Our target is TsaE, a protein of tRNA threonylcarbamoyladenosine biosynthesis, here from the PVC group of bacteria. The site we care about brings together loops, a short stretch of strand and a neighboring helical surface.

Here is the target: MTGSYEVSSVEETWALAKTFAATLRPGDVVCLEGDLGAGKTTFTQGLAAALGVKGRVTSPTFCIVQEHAGAQEPVKLLVHMDLYRLKGAGDVEAIGWEDYLARGAVLVVEWPDRAGELVPATAKHIRFEHAPGNEESRKVTFI

And here is our starting minibinder, 86 residues long: GAELVARFRPFLELNINHAVNLFERRLPRESREPAAEALRRLAEVVVNVVADEFGLSDDERQRLLEYAMEYVEQQMEEVERRRAAQ

Folding the sequences together gives this model.
Amino acid sequence: MTGSYEVSSVEETWALAKTFAATLRPGDVVCLEGDLGAGKTTFTQGLAAALGVKGRVTSPTFCIVQEHAGAQEPVKLLVHMDLYRLKGAGDVEAIGWEDYLARGAVLVVEWPDRAGELVPATAKHIRFEHAPGNEESRKVTFI
Amino acid sequence: GAELVARFRPFLELNINHAVNLFERRLPRESREPAAEALRRLAEVVVNVVADEFGLSDDERQRLLEYAMEYVEQQMEEVERRRAAQ
């Protein structure tokens, strides 16, 4: 999945996440890039829902790692990491980066620069930008 | 004091509990010490995130760190007790 998409609501963001979810395989790293409030957490909620995660997917303040057991093959574990407040790869290793990948998790990573060289060359990169128009307008670019 | 810990306990435990799950999963496959060290390191990271975000003093950060480490040790003992009973 490649290219740029404009979305103007939570529902449109979730629809885009559902399409993207079909491309995921165990051990994938998904890097979510963009400014605070640009839609990264909303996209992650849609991704979790598309993978069959039940229950609430939240992004409470200071939650660094959230595990979401997926109900559907091929991805049985989705792990959401928000690295904003971490200081580098050493911290990222401490939160279980390599252990989750060894378990076949899909990692969804906000602020991936903090992970440095831990991010594999095969990682999927999605850029989120605010767009002109209403307050919910976003541009989502799959790289 | 006690008010400081009570204010931040939900955030500390939320994040540390993920690391406790990691510790528990690593035990069957690894020796205890690497898994325990990772859990303690994550608890330290969590405390530092809170301390930086709220501008806590060094004394306040140390107080939260002491709580977090006691919590971690208690959780590790609990995990090991459950596994020994199986």

Every structure and binding outcome here is computed rather than measured. We compare each design with the baseline, meaning the best design so far, and we begin with a binder that cannot be reliably placed on the target.

After L14F and L22G, both in the binder's first helix, it is predicted to bind as before. Neither version settles into a trustworthy pose, so we have no contacts to interpret, and we keep the starting sequence.

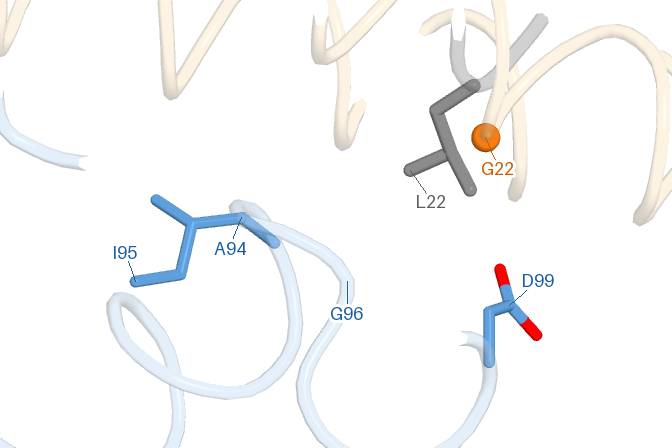
L22G near target A94, I95, G96 and D99, with the old side chain gray, the new one orange and target residues blue. Only one of the repeated predictions is pictured each time, with dashes for its possible hydrogen bonds; a bond that most other predictions lack is treated as absent in the text.

Next we evaluate R25W, also in helix 1, and the result is predicted to be a far tighter binder than the baseline. A definite pose emerges, with W25 lying against target A102 and R103. Plausibly, the broad indole ring suits the alanine and the arginine's hydrocarbon stem, where another positive charge would be unwelcome. This becomes our baseline.

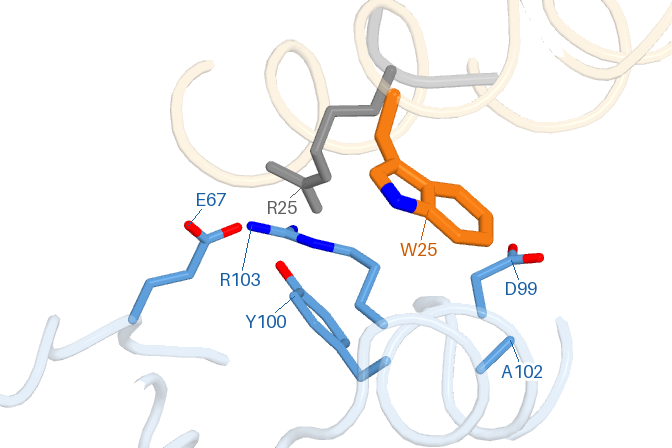
R25W with target E67, D99, Y100, A102 and R103.

Our calculations indicate that D52Y, in helix 2, disfavors complex formation. The aspartate forms a salt bridge with target K87, while the tyrosine finds no lasting partner. Binder H18 picks up target E67, but that apparently cannot replace the charge pair. We keep D52.

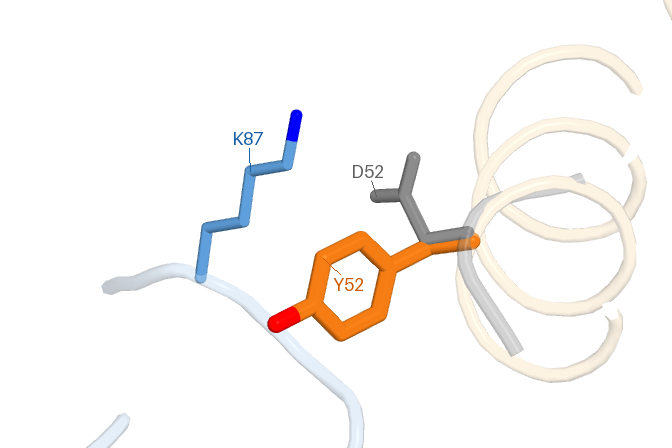
D52Y beside target K87.

For the design with L14F and V49L, we'd expect much weaker binding than the baseline's. Position 14 rests on target C63 either way. In helix 2, L49 keeps the valine's contacts with target I64 and R85 and also reaches L86. The extra bulk may fit poorly, but we can't assign the loss to either substitution, and we keep neither.

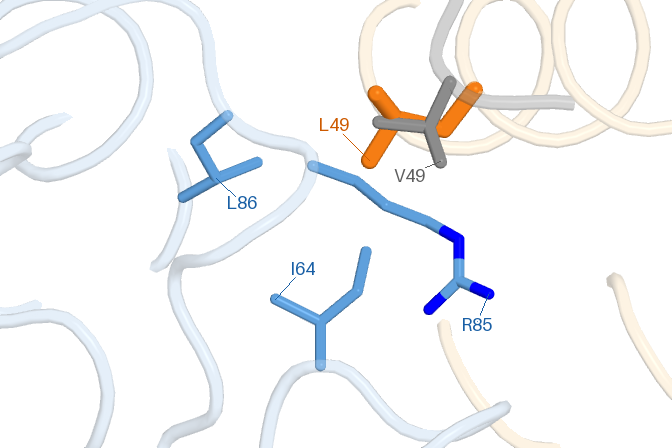
V49L among target I64, R85 and L86.

Introduce F11Y in helix 1, and what you get is no real shift in predicted binding. Both rings sit against target F62, so the hydroxyl seems to add little. F11 stays.

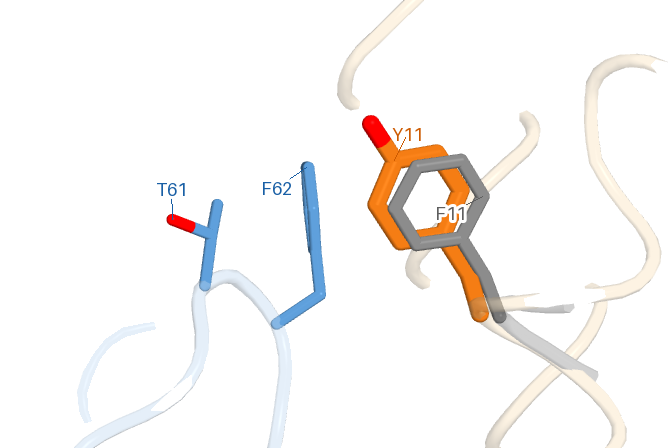
F11Y next to target T61 and F62.

Relative to the baseline, L14K with L42A makes the modelled interaction neither stronger nor weaker. The lysine still leans on target C63, presumably through its hydrocarbon stem. In helix 2, L42 lies against target A94 and I95, whereas alanine only grazes A94. Binder L22 gains target G96, which may compensate. The baseline stands.

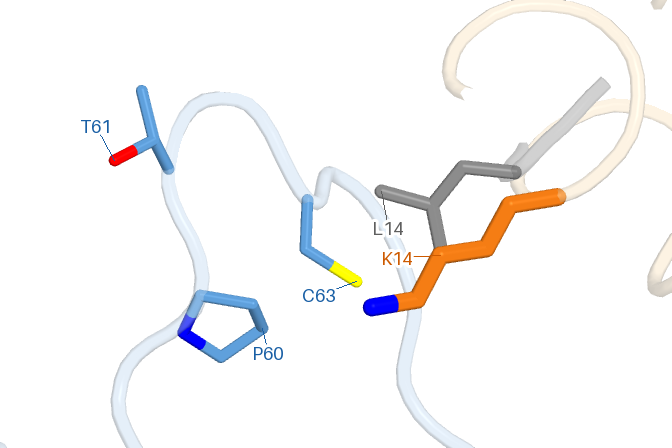
L14K with target P60, T61 and C63.

After N15Y and W25Q, the binder is predicted to bind more loosely. N15, in helix 1, hydrogen-bonds to the backbone of target F62 and I64; tyrosine keeps the I64 bond and touches V65, but loses the F62 bond. Glutamine gives up the tryptophan's hold on target A102 and R103, and binder L14, H18 and R26 also lose packing. Either substitution could be responsible, and both are dropped.

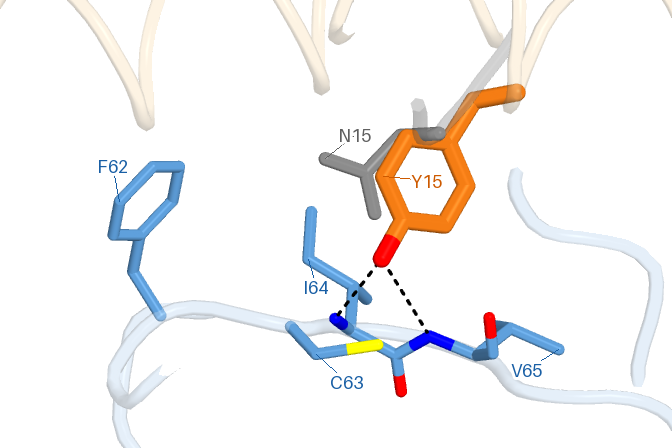
N15Y alongside target F62, C63, I64 and V65.

Now we evaluate L22K, and the result is predicted to be a far looser binder. The leucine nestles against target D99 and Y100. Lysine gains a salt bridge to D99 but loses Y100, which suggests that nonpolar packing is worth more here than a charge pair. We keep L22.

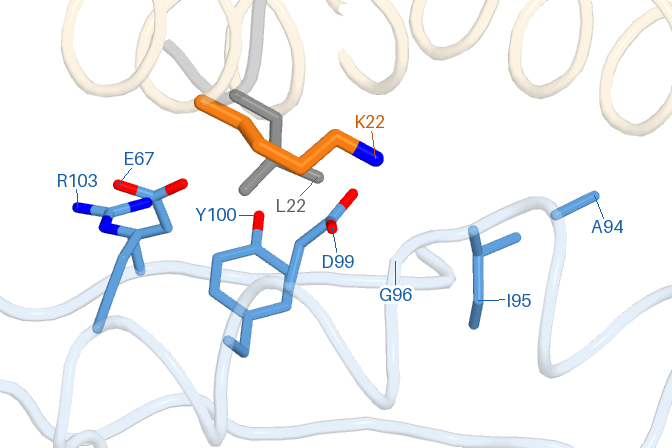
L22K with target residues including G96, D99, Y100 and R103.

Our calculations indicate that L42V strongly disfavors complex formation. Valine only brushes target A94 and I95, and helix 1 contacts rearrange: binder L22 and F23 gain packing, while N15 loses its bond to the target F62 backbone and its packing with I64, and binder H18 leaves target V65. Since alanine is tolerated here alongside L14K, size alone is an unlikely explanation. Perhaps the branched valine sits awkwardly in the helix. L42 stays.

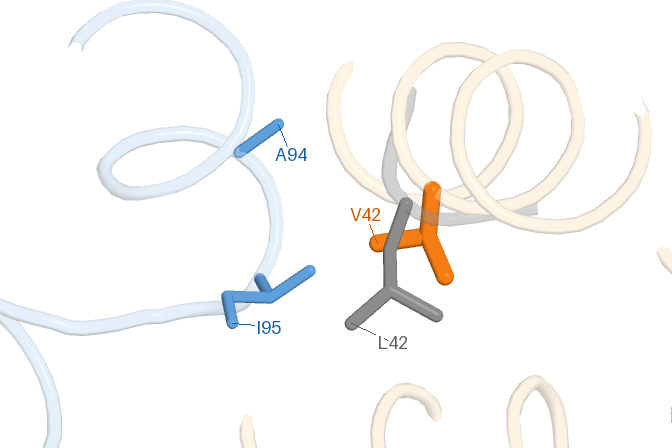
L42V facing target A94 and I95.

For the design with L14F and N15D, we'd expect weaker binding than the baseline's. F14 touches target Q66 as well as C63. D15 bonds to the target backbone at I64 and V65 instead of F62 and I64, and binder H18 moves from target V65 to E67. Aspartate lacks asparagine's side-chain hydrogen-bond donor, which may matter, though its effect isn't isolated. Neither substitution goes forward.

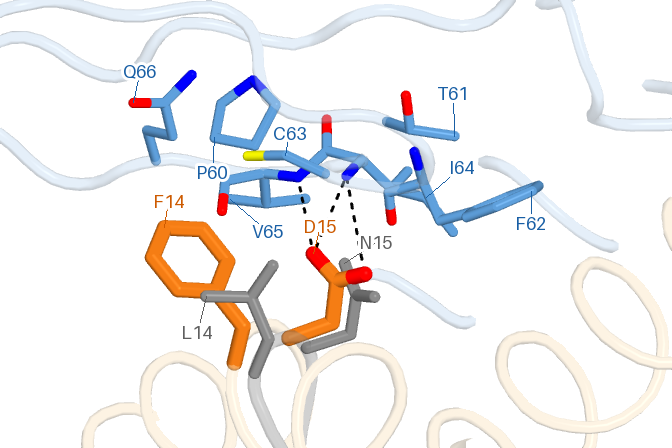
N15D and L14F along target residues P60 through Q66.

Introduce N21V in helix 1, and you get a decline in predicted binding. Asparagine hydrogen-bonds to target E67, while valine, with no polar group, merely skims E67 and R103. A new bond from binder H18 to the target V65 backbone seems insufficient to compensate, and we keep N21.

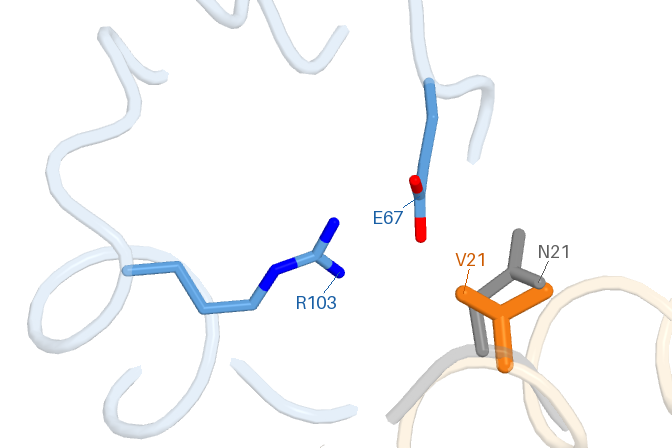
N21V near target E67 and R103.

Relative to the baseline, N21R with R41H leaves the computed interaction about as strong. Arginine engages target E67 through a salt bridge, consistent with this spot suiting a polar partner. In helix 2, histidine rests on target A94 as R41 does, and binder H18 gains a hydrogen bond to target Y100. The baseline is unchanged.

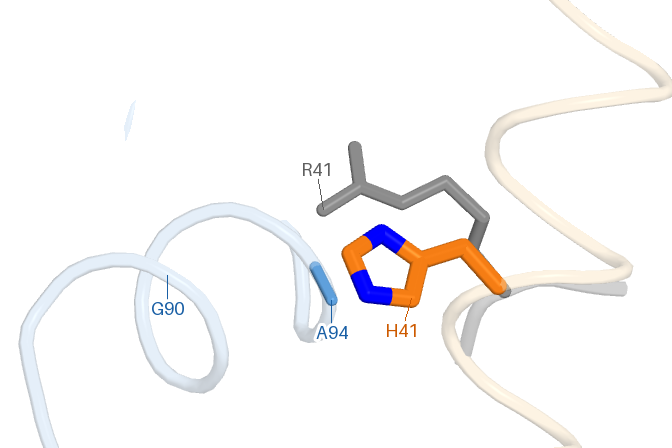
R41H with target G90 and A94.

After R26D, in helix 1, the binder is expected to bind much more loosely. R26 both packs and forms a salt bridge with target D99. Aspartate does neither and probably repels it, and binder W25 also slips off target A102. We keep the arginine.

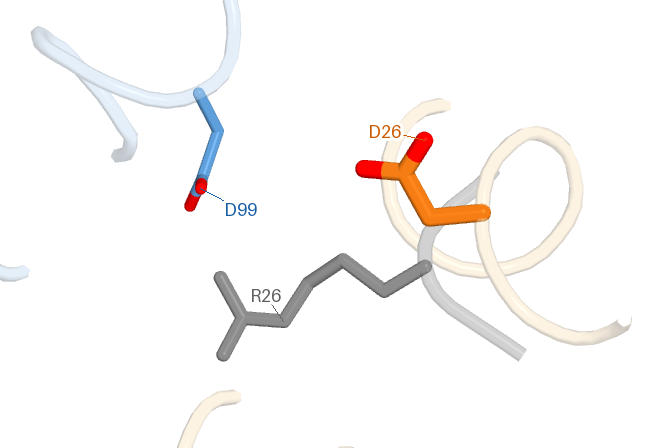
R26D opposite target D99.

Now it is H18P under evaluation, and the result is predicted to be a tighter binder than the baseline. Histidine lies against target V65 and Q66, while proline meets E67. Proline often strains a helix, so this is surprising. Its compact ring may fit the target's strand better, though the contacts don't settle that. H18P joins R25W in the baseline.

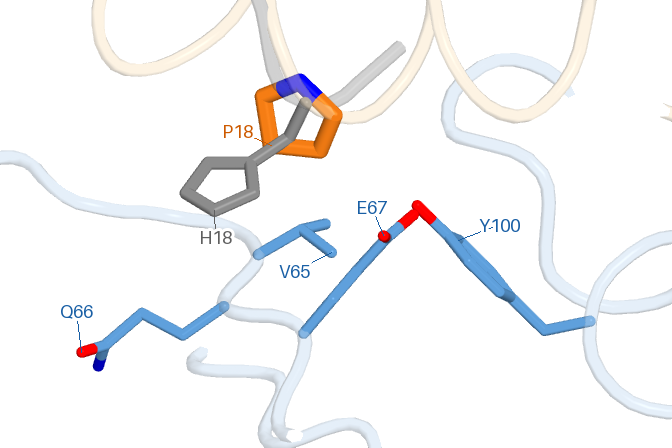
H18P with target V65, Q66, E67 and Y100.

Our calculations indicate that A19G together with R63I favors complex formation. A19, in helix 1, only just reaches target Y100, and glycine makes no lasting contact. Binder position 63, in helix 3, has no stable target partner before or after. Binder L22 does gain target R103, hinting at a small repositioning, but the direct contacts don't explain the gain. We carry both forward without crediting either alone.

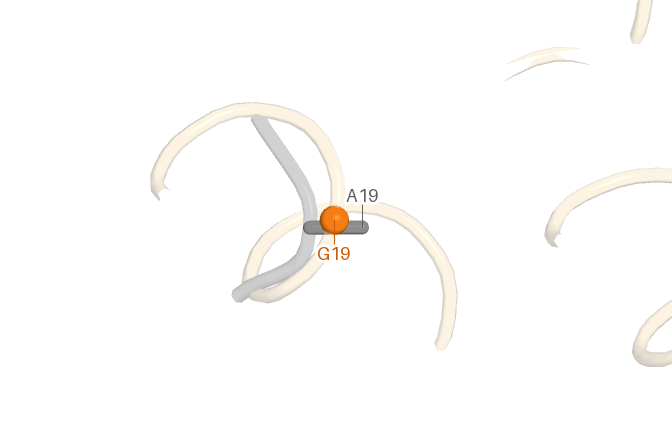
A19G, with no target residue close enough to be drawn.

For E53L, in helix 2, we'd expect binding on par with the baseline's. Leucine loses the salt bridge to target R85 but preserves the packing against F62 and R85, so the charge appears dispensable. E53 remains.

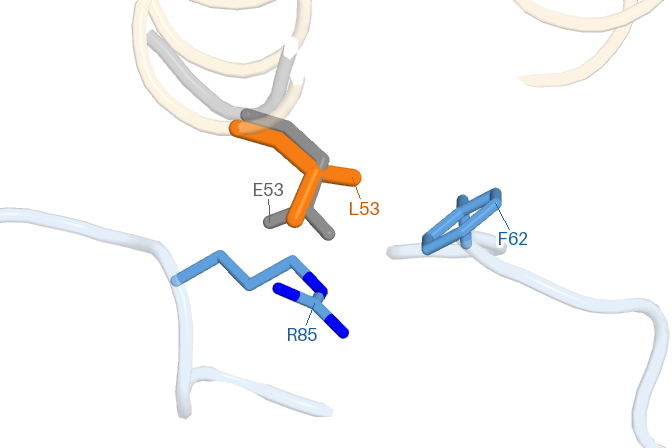
E53L beside target F62 and R85.

Introduce F11L and L42A, and you get no appreciable shift in modelled binding. L11 still covers target F62. A42 makes only glancing contact with target A94 and I95, and binder R41 loses A94. Perhaps offsetting this, binder V45 reaches target I95, and the backbone of binder P18 hydrogen-bonds to target Y100. Neither substitution is kept.

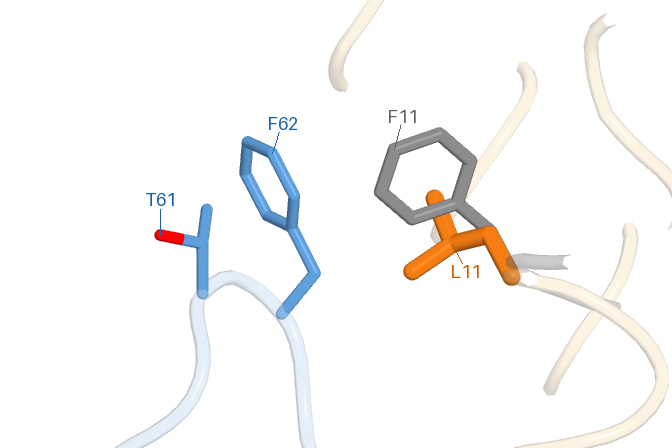
F11L next to target T61 and F62.

So the best design of the series carries H18P, A19G, R25W and R63I. It has a confidently modelled interface and is predicted to bind far better than the start.

Here is its sequence: GAELVARFRPFLELNINPGVNLFEWRLPRESREPAAEALRRLAEVVVNVVADEFGLSDDERQILLEYAMEYVEQQMEEVERRRAAQ

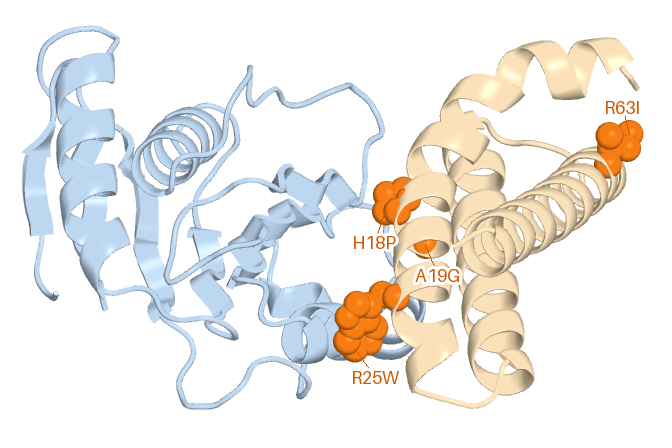
The whole final complex, with the target pale blue, the binder pale orange and side chains that differ from the start as orange spheres.

What, then, does this target want? The predictions favor an interface carried by the binder's first two helices. On helix 1, they favor tryptophan at 25 against target A102 and R103, leucine at 22 against target D99 and Y100, and a positive charge at 26 for D99. They also favor a hydrogen-bond donor at 21 for target E67, proline over histidine at 18, and probably asparagine at 15 for the target backbone. Position 11 accepts aromatic or aliphatic packing on target F62, and binder G19 and I63 are favored as a pair.

On helix 2, the predictions favor aspartate at 52 for target K87 and support keeping leucine at 42 and valine at 49, while position 53 can pack without a charge. They argue against lysine at 22, aspartate at 26, valine at 21 or 42, and tyrosine at 52. With less certainty, because these are seen only in combination, they also argue against replacing N15 or enlarging positions 14 and 49.